# Designing a minibinder against a Saccharibacteria transcriptional repressor

Charged side chains and aromatic rings make different demands on a binding partner. A charge gives up favorable contact with water when it is buried and needs compensation, while a ring offers a flat face that rewards a close fit. Our site, on a transcriptional repressor from a Candidatus Saccharibacteria bacterium, presents both, and a 65-residue minibinder must accommodate them together.

The target, possibly one domain of the full protein: MNAQKTFEHTLAKHHQSHTRTRQQVFDALAHHANLSMRELTRRCSNVDRASVYRSVKLFEQLGIIVRIPHGWKYRLELGEAFHEHHHHATCDTCGASIALPEDSTLEDRLQELASRRHFRLTSHQIELHGQCQNCQNN

The starting binder: SLSKDELKRRVKAAFEQIIEDYKAYMRRRRAAAGGDGGAIAAIDRITEDVVIFLEILMYDTLDDL

In silico complex, binder last:
């Protein structure tokens, strides 16, 4: 099921209306990871900040959004089940971040491993470290 | 002298205290409404709106420091 269908299903399952505001919040985070509340609001046309904030609070309760601490504030991104996102690799030498291709087989394997222990997997994070092409050649 | 990190810590704590005091006040109003469902719903709506506003203001203030 793609991210949009998962979003619609989650709203319906929890008896929540599929509104323009809720769609705009979801779309902004589907296209831009790691947004502040200010950045998210700016990407939602003709929607006041309080409405965006209410949607974020609801989406946190439903697992659609995860709040990530960042200094004295937080950043927002979609929960794992709502990603069509790529993992990233960081170069230990220069700090470059390289987006890796999406791989549904990896996601299925993680779910399978958790299921073997009767554990319901709700999220994961993978840190990849190494050297980018430029740093390998120098 | 007062570092920016210490100033932000103090500002955040002050906002958080204001929010908690407001919630306590609204809990008392809620209790005083007895079983009046209409009054309770209005109190809950107003409480949510004010808390949302205060949280937005807190983070905007921290961003501007």
């Amino acid at each position: 099921m793609n991210a949009q269908k998962t979003f619609e299903h989650t709203l319906a399952k929890h008896h929540q209306s599929h509104t323009r505001t809720r769609q705009q919040v979801f779309d902004a985070l589907a296209h831009h990871a790691n947004l502040s509340m200010r950045e998210l609001t700016r990407r939602c046309s003709n929607v006041d900040r309080a409405s965006v904030y209410r949607s974020v609070k609801l989406f946190e309760q439903l697992g659609i959004i995860v709040r990530i601490p960042h200094g004295w504030k937080y950043r927002l991104e979609l929960g794992e089940a709502f990603h069509e996102h790529h993992h990233h690799a960081t170069c230990d030498t220069c700090g470059a971040s390289i987006a890796l291709p999406e791989d549904s087989t990896l996601e299925d394997r993680l779910q399978e491993l958790a299921s073997r222990r009767h554990f319901r997997l709700t999220s994961h994070q993978i840190e990849l470290h190494g050297q980018c092409q430029n740093c390998q050649n120098n | 002298s007062l570092s920016k990190d210490e100033l932000k810590r103090r500002v955040k704590a002050a906002f958080e205290q204001i929010i908690e005091d407001y919630k306590a006040y609204m809990r008392r109003r809620r209790a005083a409404a007895g079983g009046d469902g209409g009054a309770i719903a209005a109190i809950d709506r107003i409480t949510e709106d004010v808390v949302i506003f205060l949280e937005i203001l807190m983070y905007d203030t921290l961003d501007d420091l």

All structures and binding outcomes here are computed predictions, with no affinity measurements behind them. Each round makes one or more replacements in the working design, the best binder so far, and is judged against it. The starting binder is the first working design, and it cannot be placed on the target with confidence.

## Round 1: Ala24→Glu and Ile56→Asn

Ala24 in the binder's first helix becomes acidic, and Ile56 in its second becomes polar. Neither has known contacts, since the pose is uncertain. Predicted binding is reduced, and the pair is dropped. The variant also lacks a reliable pose, so neither replacement can be singled out.

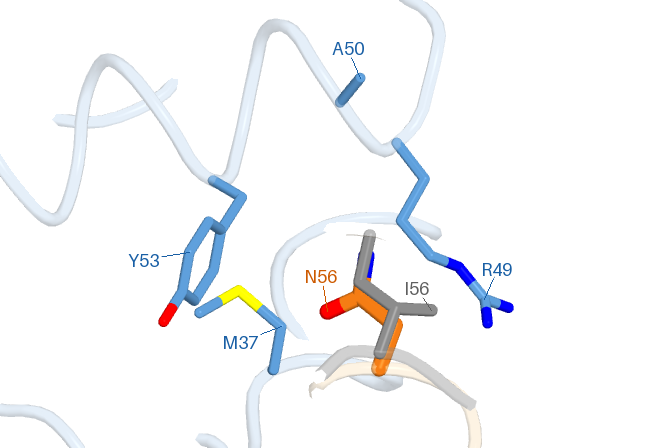
Ile56→Asn with target Met37, Arg49, Ala50 and Tyr53; in the close-ups, the old side chain is gray, the new one orange and the target's residues blue. Throughout, dashed lines are the polar contacts of just the one model drawn; some don't hold up in repeat predictions, and the text doesn't count them.

## Round 2: Asp60→Gly and Asp63→Ala

These replacements remove two carboxylates, neither with an assignable partner, from the binder's second helix. Predicted affinity decreases, so both aspartates stay. The pose remains unresolved. Lost charge could matter, as could glycine's tendency to loosen a helix.

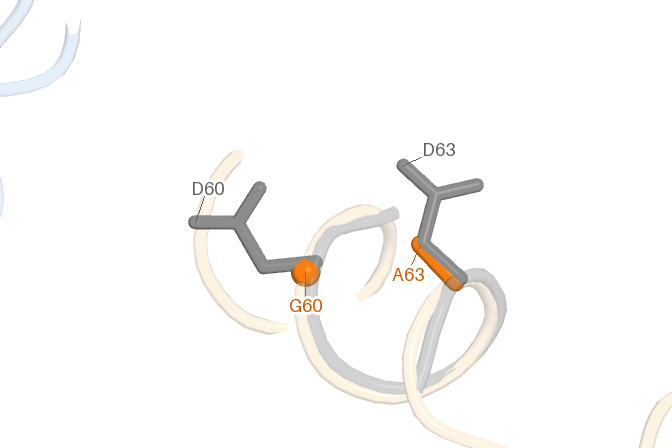
Asp60→Gly and Asp63→Ala, with the old binder laid onto the new pose and no target residue close enough to draw.

## Round 3: Lys12→Asp and Asp60→Ala

The charge at binder position 12, in the first helix, is reversed, and that at position 60 is removed. We cannot yet say what either touches. The combination is predicted to diminish binding and is set aside. No dependable contacts emerge to explain why.

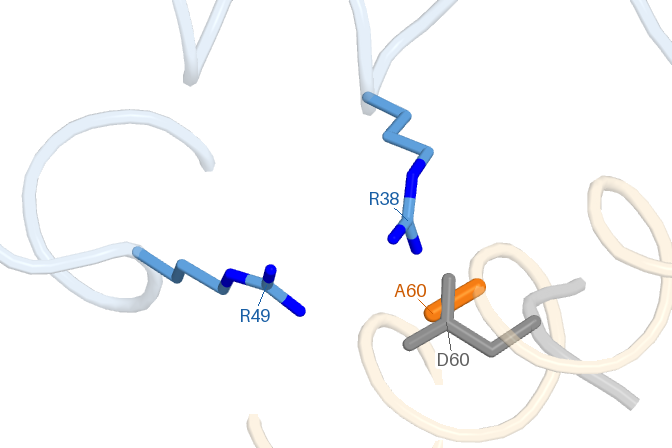
Asp60→Ala with target Arg38 and Arg49.

## Round 4: Glu48→Tyr

An aromatic ring takes the place of binder Glu48, a second-helix residue with no established partner. This is expected to reduce affinity, and glutamate is retained. With the complex still ill-defined, we cannot tell whether lost charge or added bulk is responsible.

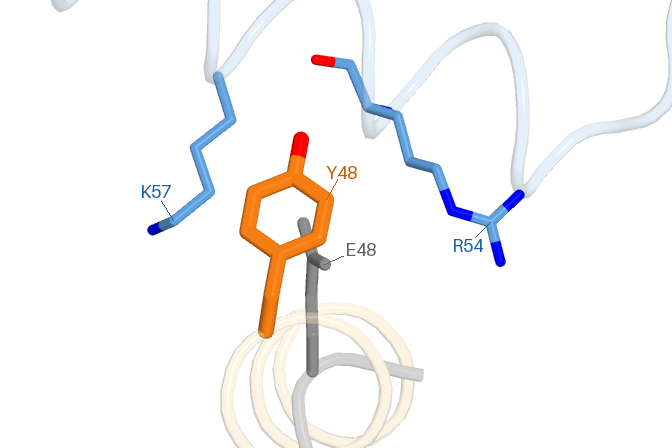
Glu48→Tyr with target Arg54 and Lys57.

## Round 5: Asp5→Ile and Asp60→Trp

One aspartate in each binder helix, both with undetermined contacts, becomes hydrophobic. Predicted binding is reduced, and the working design stands. The added greasy surface does not settle the binder into a trustworthy pose.

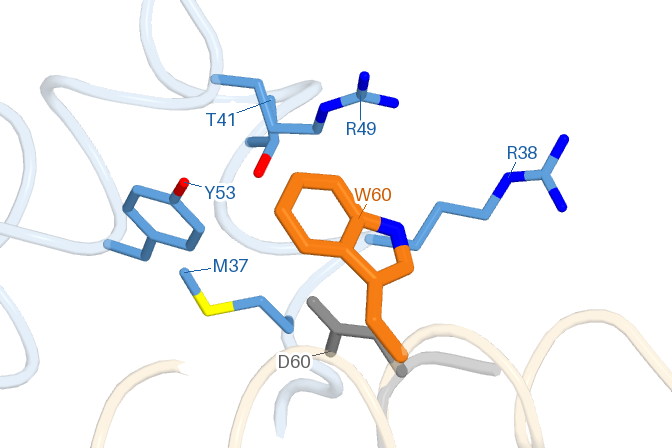
Asp60→Trp with target Met37, Arg38, Thr41, Arg49 and Tyr53, the old binder laid onto the new pose.

## Round 6: Asp60→Lys

Binder Asp60, its partners still unknown, now undergoes a charge reversal on its own. Predicted affinity decreases, and lysine is rejected. There is still no clear pose, but every variant lacking Asp60 has lost ground, and this one isolates the position. A preference for negative charge here is a reasonable inference.

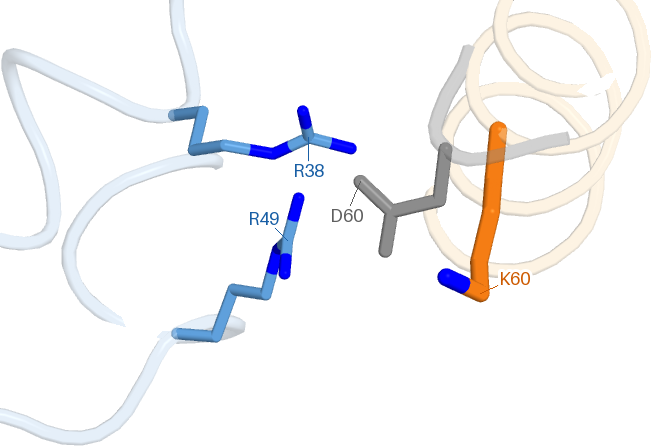
Asp60→Lys with target Arg38 and Arg49.

## Round 7: Tyr59→Glu

Tyr59, in the binder's second helix and without assignable contacts, trades its ring for a carboxylate. The replacement is predicted to boost binding and enters the working design.

A credible pose now appears. Binder Glu59 lies against target Lys73, forms a salt bridge with it, and hydrogen-bonds to target Tyr74. A charged hydrogen-bond acceptor seems to suit this stretch of target strand better than a bulky ring does.

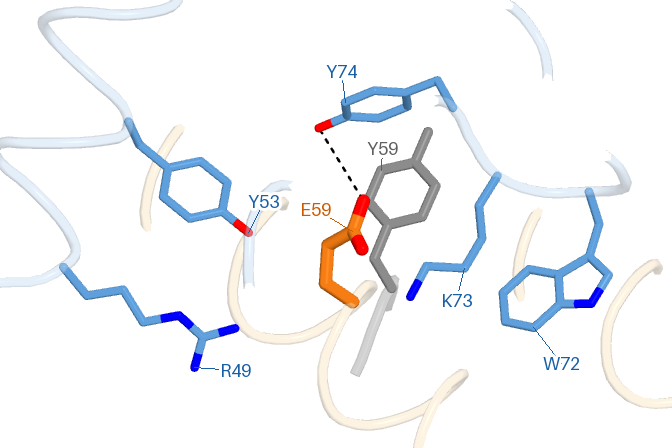
Tyr59→Glu with target Arg49, Tyr53, Trp72, Lys73 and Tyr74.

## Round 8: Glu59→Asp

Binder Glu59, which engages target Lys73 and Tyr74, is shortened by one methylene group. Predicted binding is improved, and Asp59 is carried forward.

The aspartate gives up the salt bridge and hydrogen-bonds to target Tyr53. Elsewhere, binder Glu55 comes to rest against that same tyrosine, and binder Asp64 pairs with target Arg38. The shorter acid may let the whole helix seat better, which would outweigh the lost ion pair.

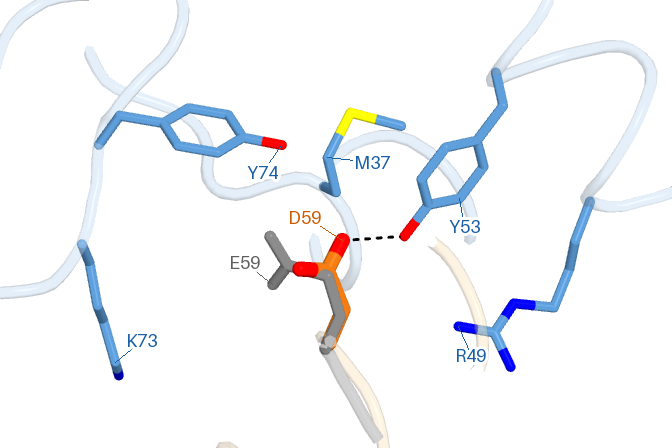
Glu59→Asp with target Met37, Arg49, Tyr53, Lys73 and Tyr74.

## Round 9: Leu62→Phe

Leu62, late in the binder's second helix, leans on Trp72 in a target loop and is replaced with an aromatic residue. Predicted binding is essentially unchanged, so leucine stays. Phe62 also meets Trp72, and binder Asp59 gains contact with target Tyr74. Either hydrophobic side chain apparently serves here.

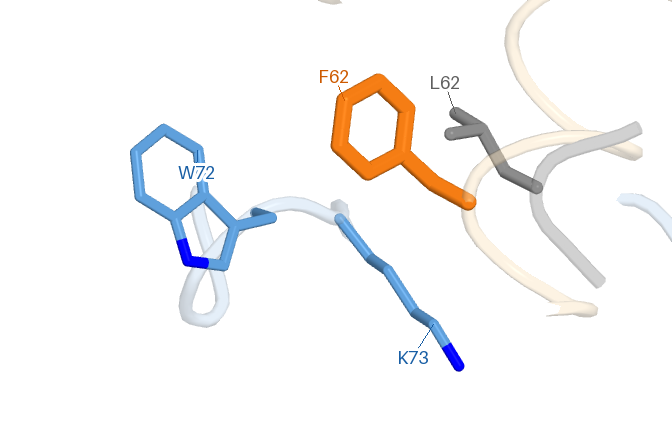
Leu62→Phe with target Trp72 and Lys73.

## Round 10: Glu55→Asp

Binder Glu55, in the second helix, rests on target Tyr53 and forms a salt bridge with target Lys57. Shortening it leaves predicted affinity about the same, and the working design keeps glutamate. Asp55 preserves both interactions. Binder Asp60 and Asp64 lose their salt bridges to target Arg38, though with no evident cost.

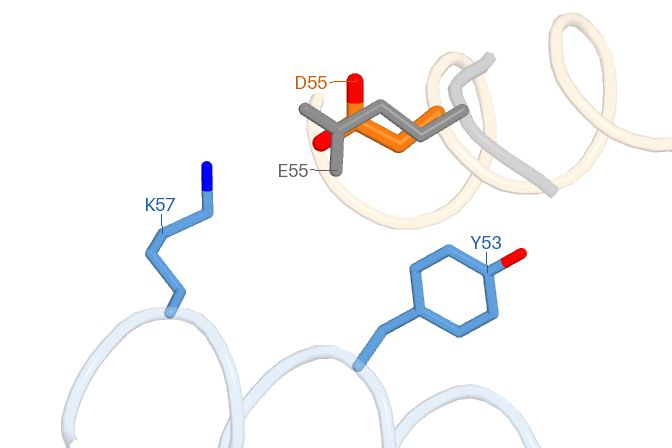
Glu55→Asp with target Tyr53 and Lys57.

## Round 11: Ala13→Glu

Ala13, in the binder's first helix, has no lasting contact with the target and here becomes an acid. Predicted binding is effectively unchanged, and the replacement is not adopted. Glu13 finds no steady partner either, suggesting that extra negative charge does little away from the interface.

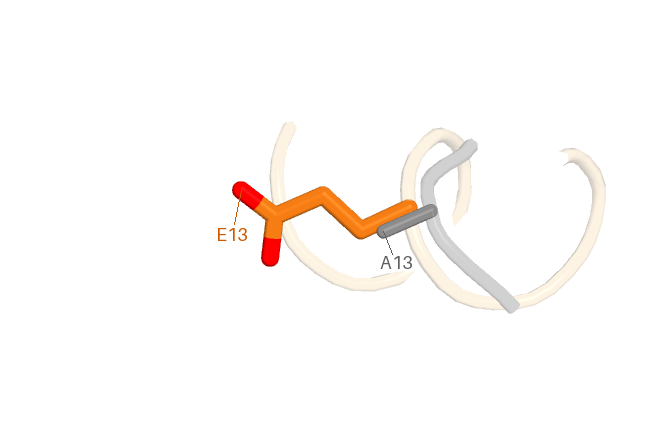
Ala13→Glu, with no target residue close enough to draw.

## Round 12: Lys8→Gln and Glu55→Asp

Lys8, in the binder's first helix, lies against target Trp72, while binder Glu55 contacts target Tyr53 and Lys57. Together the replacements are expected to enhance affinity, and both join the working design.

Gln8 and Asp55 keep their predecessors' contacts. In addition, binder Asp59 settles against target Tyr74, and binder Leu62 against target Lys73. Since Glu55→Asp alone was neutral, the gain probably comes from Gln8 or from the combination. Removing a positive charge may ease the approach to a site rich in arginine and lysine.

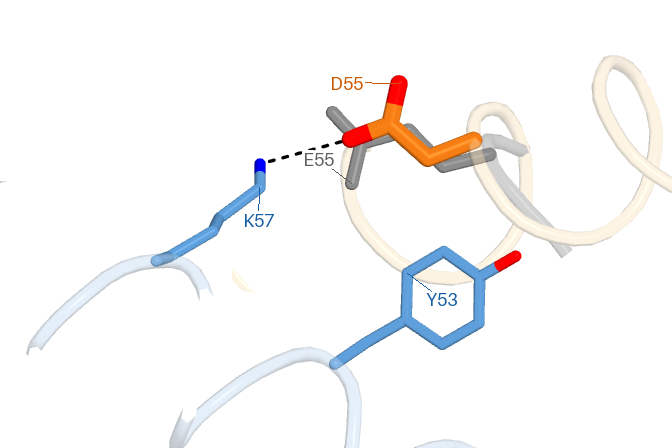
Glu55→Asp with target Tyr53 and Lys57.

## Round 13: Asp64→Glu

Asp64, near the binder's C-terminus, forms a salt bridge with target Arg38. The replacement keeps the charge and lengthens the side chain. Predicted affinity decreases, so aspartate remains.

Glu64 holds no steady contact. Binder Asp5 also loses its hydrogen bond to target Trp72, and binder Leu62 leaves target Lys73. The longer, more flexible acid may be harder to hold in position against the arginine.

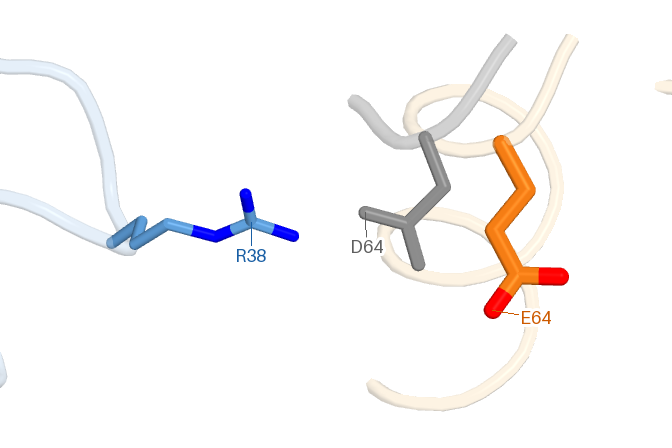
Asp64→Glu with target Arg38.

## Round 14: Ile56→Val

Binder Ile56 packs against Arg49 and Tyr53 on a target helix, and valine is smaller by a single carbon. Predicted binding is sharply reduced, and isoleucine is kept.

Val56 still touches Tyr53 but no longer reaches Arg49. Arginine has a nonpolar stem as well as a charged tip, and isoleucine probably fills the space between that stem and the tyrosine ring. The earlier setback involving Asn56 fits this reading, though it came with a second replacement.

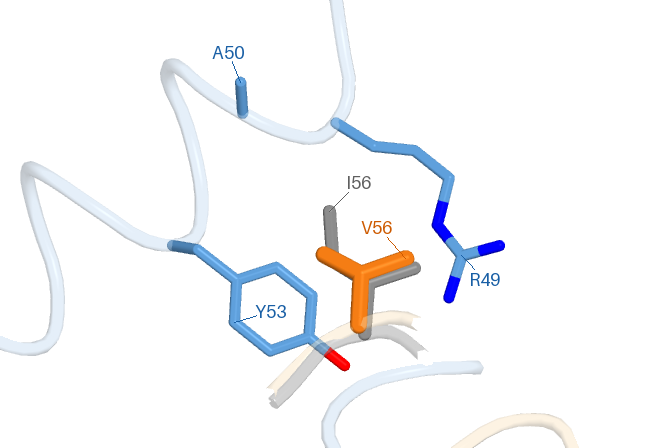
Ile56→Val with target Arg49, Ala50 and Tyr53.

## Round 15: Asp63→Arg

Binder Asp63 sits against target Arg38 and forms salt bridges with both it and target Lys73. Reversing its charge is predicted to diminish binding greatly, and the variant is discarded. The binder no longer has a reliable pose. A bulky cation between two positive target residues would plausibly turn attraction into repulsion.

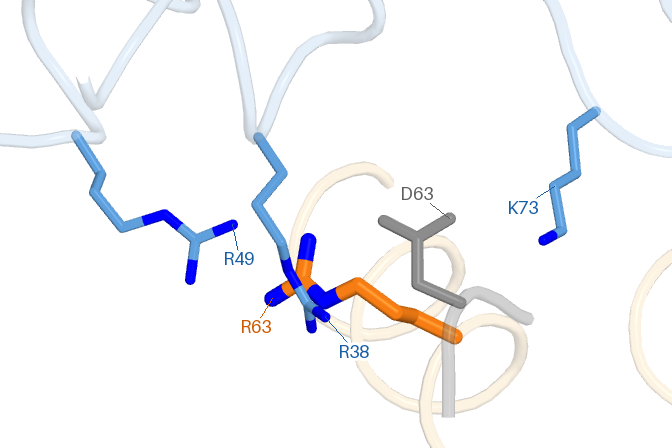
Asp63→Arg with target Arg38, Arg49 and Lys73, the variant laid onto the earlier design's pose.

## Round 16: Glu48→Asp and Asp59→Met

Binder Glu48 only grazes target Arg54, whereas binder Asp59 now nestles against target Tyr53 and Tyr74 and hydrogen-bonds to both. Predicted affinity decreases steeply with the two replacements, and neither is kept.

The pose becomes uncertain again. Methionine is the likelier cause, since it cannot reproduce a carboxylate's hydrogen bonds, but this round cannot separate the two changes.

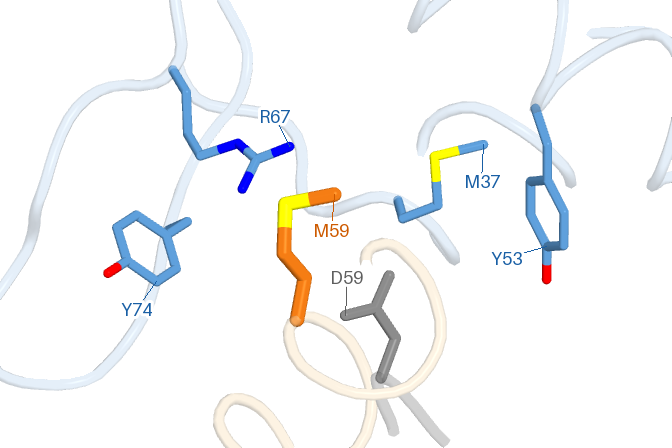
Asp59→Met with target Met37, Tyr53, Arg67 and Tyr74.

## Round 17: Arg9→Tyr and Asp59→Asn

Arg9, in the binder's first helix, lies on target Trp72. Binder Asp59, bonded to target Tyr53 and Tyr74, becomes its neutral amide. The pair is expected to reduce affinity substantially, so the working design stays as it is.

Tyr9 still contacts Trp72 and Asn59 still hydrogen-bonds to both tyrosines, but binder Asp5 loses its bond to Trp72. An amide generally accepts weaker hydrogen bonds than a carboxylate, which may contribute, although Tyr9 could equally be responsible.

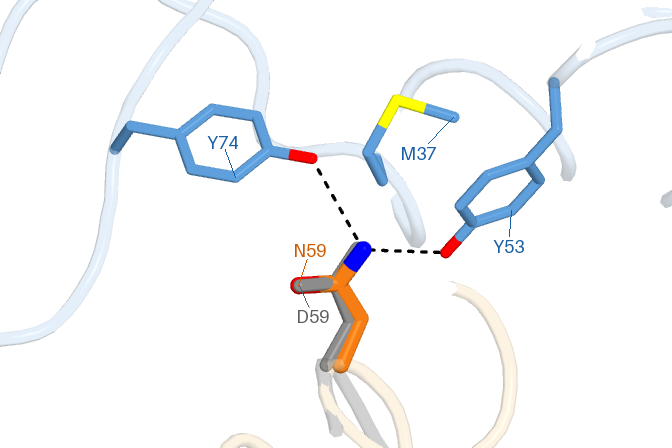
Asp59→Asn with target Met37, Tyr53 and Tyr74.

## Round 18: Lys12→Tyr

Binder Lys12 is another first-helix residue resting on target Trp72, and it is exchanged for an aromatic one. Predicted affinity increases, and Tyr12 becomes part of the working design.

The partner is still Trp72, so the contacts alone do not explain the gain. A ring may offer the indole a broader, more rigid surface. Shedding positive charge may also help, but the earlier variant containing Asp12 gives no support for that explanation alone.

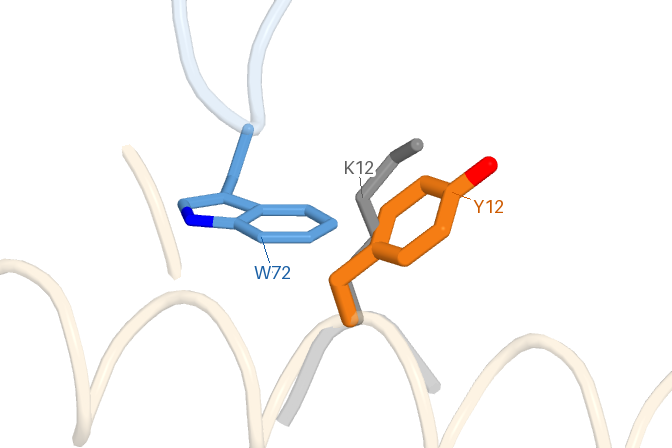
Lys12→Tyr with target Trp72.

## Round 19: Asp59→Gln

Binder Asp59, hydrogen-bonded to target Tyr53 and Tyr74, is replaced with a longer, neutral side chain. Predicted binding is greatly reduced, and aspartate is retained.

Gln59 touches Tyr74 but makes neither hydrogen bond. Binder Asp63 stops packing against target Arg38, and a new backbone hydrogen bond between binder Asp60 and that arginine does not compensate. Taken together, the variants at position 59 suggest that both short reach and negative charge matter.

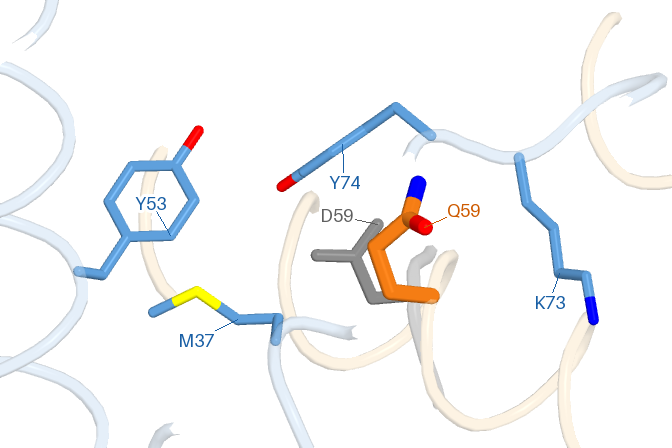
Asp59→Gln with target Met37, Tyr53, Lys73 and Tyr74.

## The final design

The best design overall comes from round 18 and differs from the start by Lys8→Gln, Lys12→Tyr, Glu55→Asp and Tyr59→Asp. Its predicted binding is greatly improved, and its interface is modelled with confidence.

Final sequence: SLSKDELQRRVYAAFEQIIEDYKAYMRRRRAAAGGDGGAIAAIDRITEDVVIFLDILMDDTLDDL

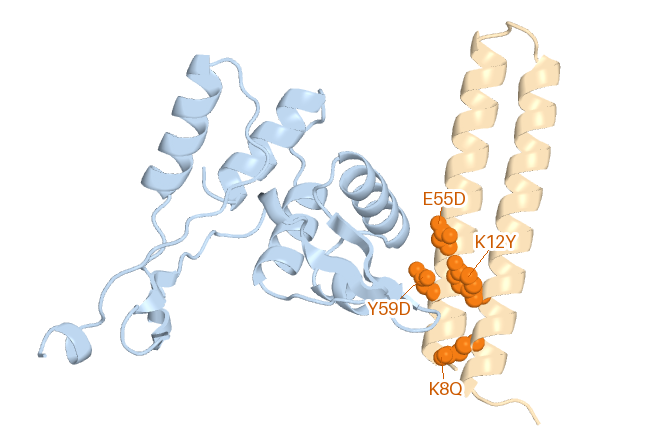
The whole final complex, with the target pale blue, the binder pale orange and side chains that differ from the start as orange spheres.

## What this target wants from a binder

The predictions favor an acidic second helix with a closely fitted hydrophobic center. At binder position 59 they favor aspartate, hydrogen-bonded to target Tyr53 and Tyr74. Nearby, binder Asp60 pairs with target Arg38 and Arg49, Asp63 with target Arg38 and Lys73, and Asp64 with target Arg38. Farther along the site, binder Glu48 contacts target Arg54 and binder Asp49 forms a salt bridge with it.

Packing comes from binder Ile56 against target Arg49 and Tyr53, and from binder Ile52, never varied, against target Ala50, Tyr53 and Arg54. The predictions are more tolerant at binder position 55, which accepts either acid, and at 62, which accepts leucine or phenylalanine.

The first helix gathers around target Trp72, with binder Asp5 supplying a hydrogen bond and Gln8, Arg9 and Tyr12 supplying packing. Tyrosine is favored over lysine at 12, and glutamine at 8 is favored at least alongside Asp55.

The predictions disfavor positive charge at binder positions 60 and 63, tyrosine at 48, a smaller side chain at 56, a neutral or longer one at 59, and a longer acid at 64. They reward charge where it meets a partner at the right distance, and a single carbon can make the difference.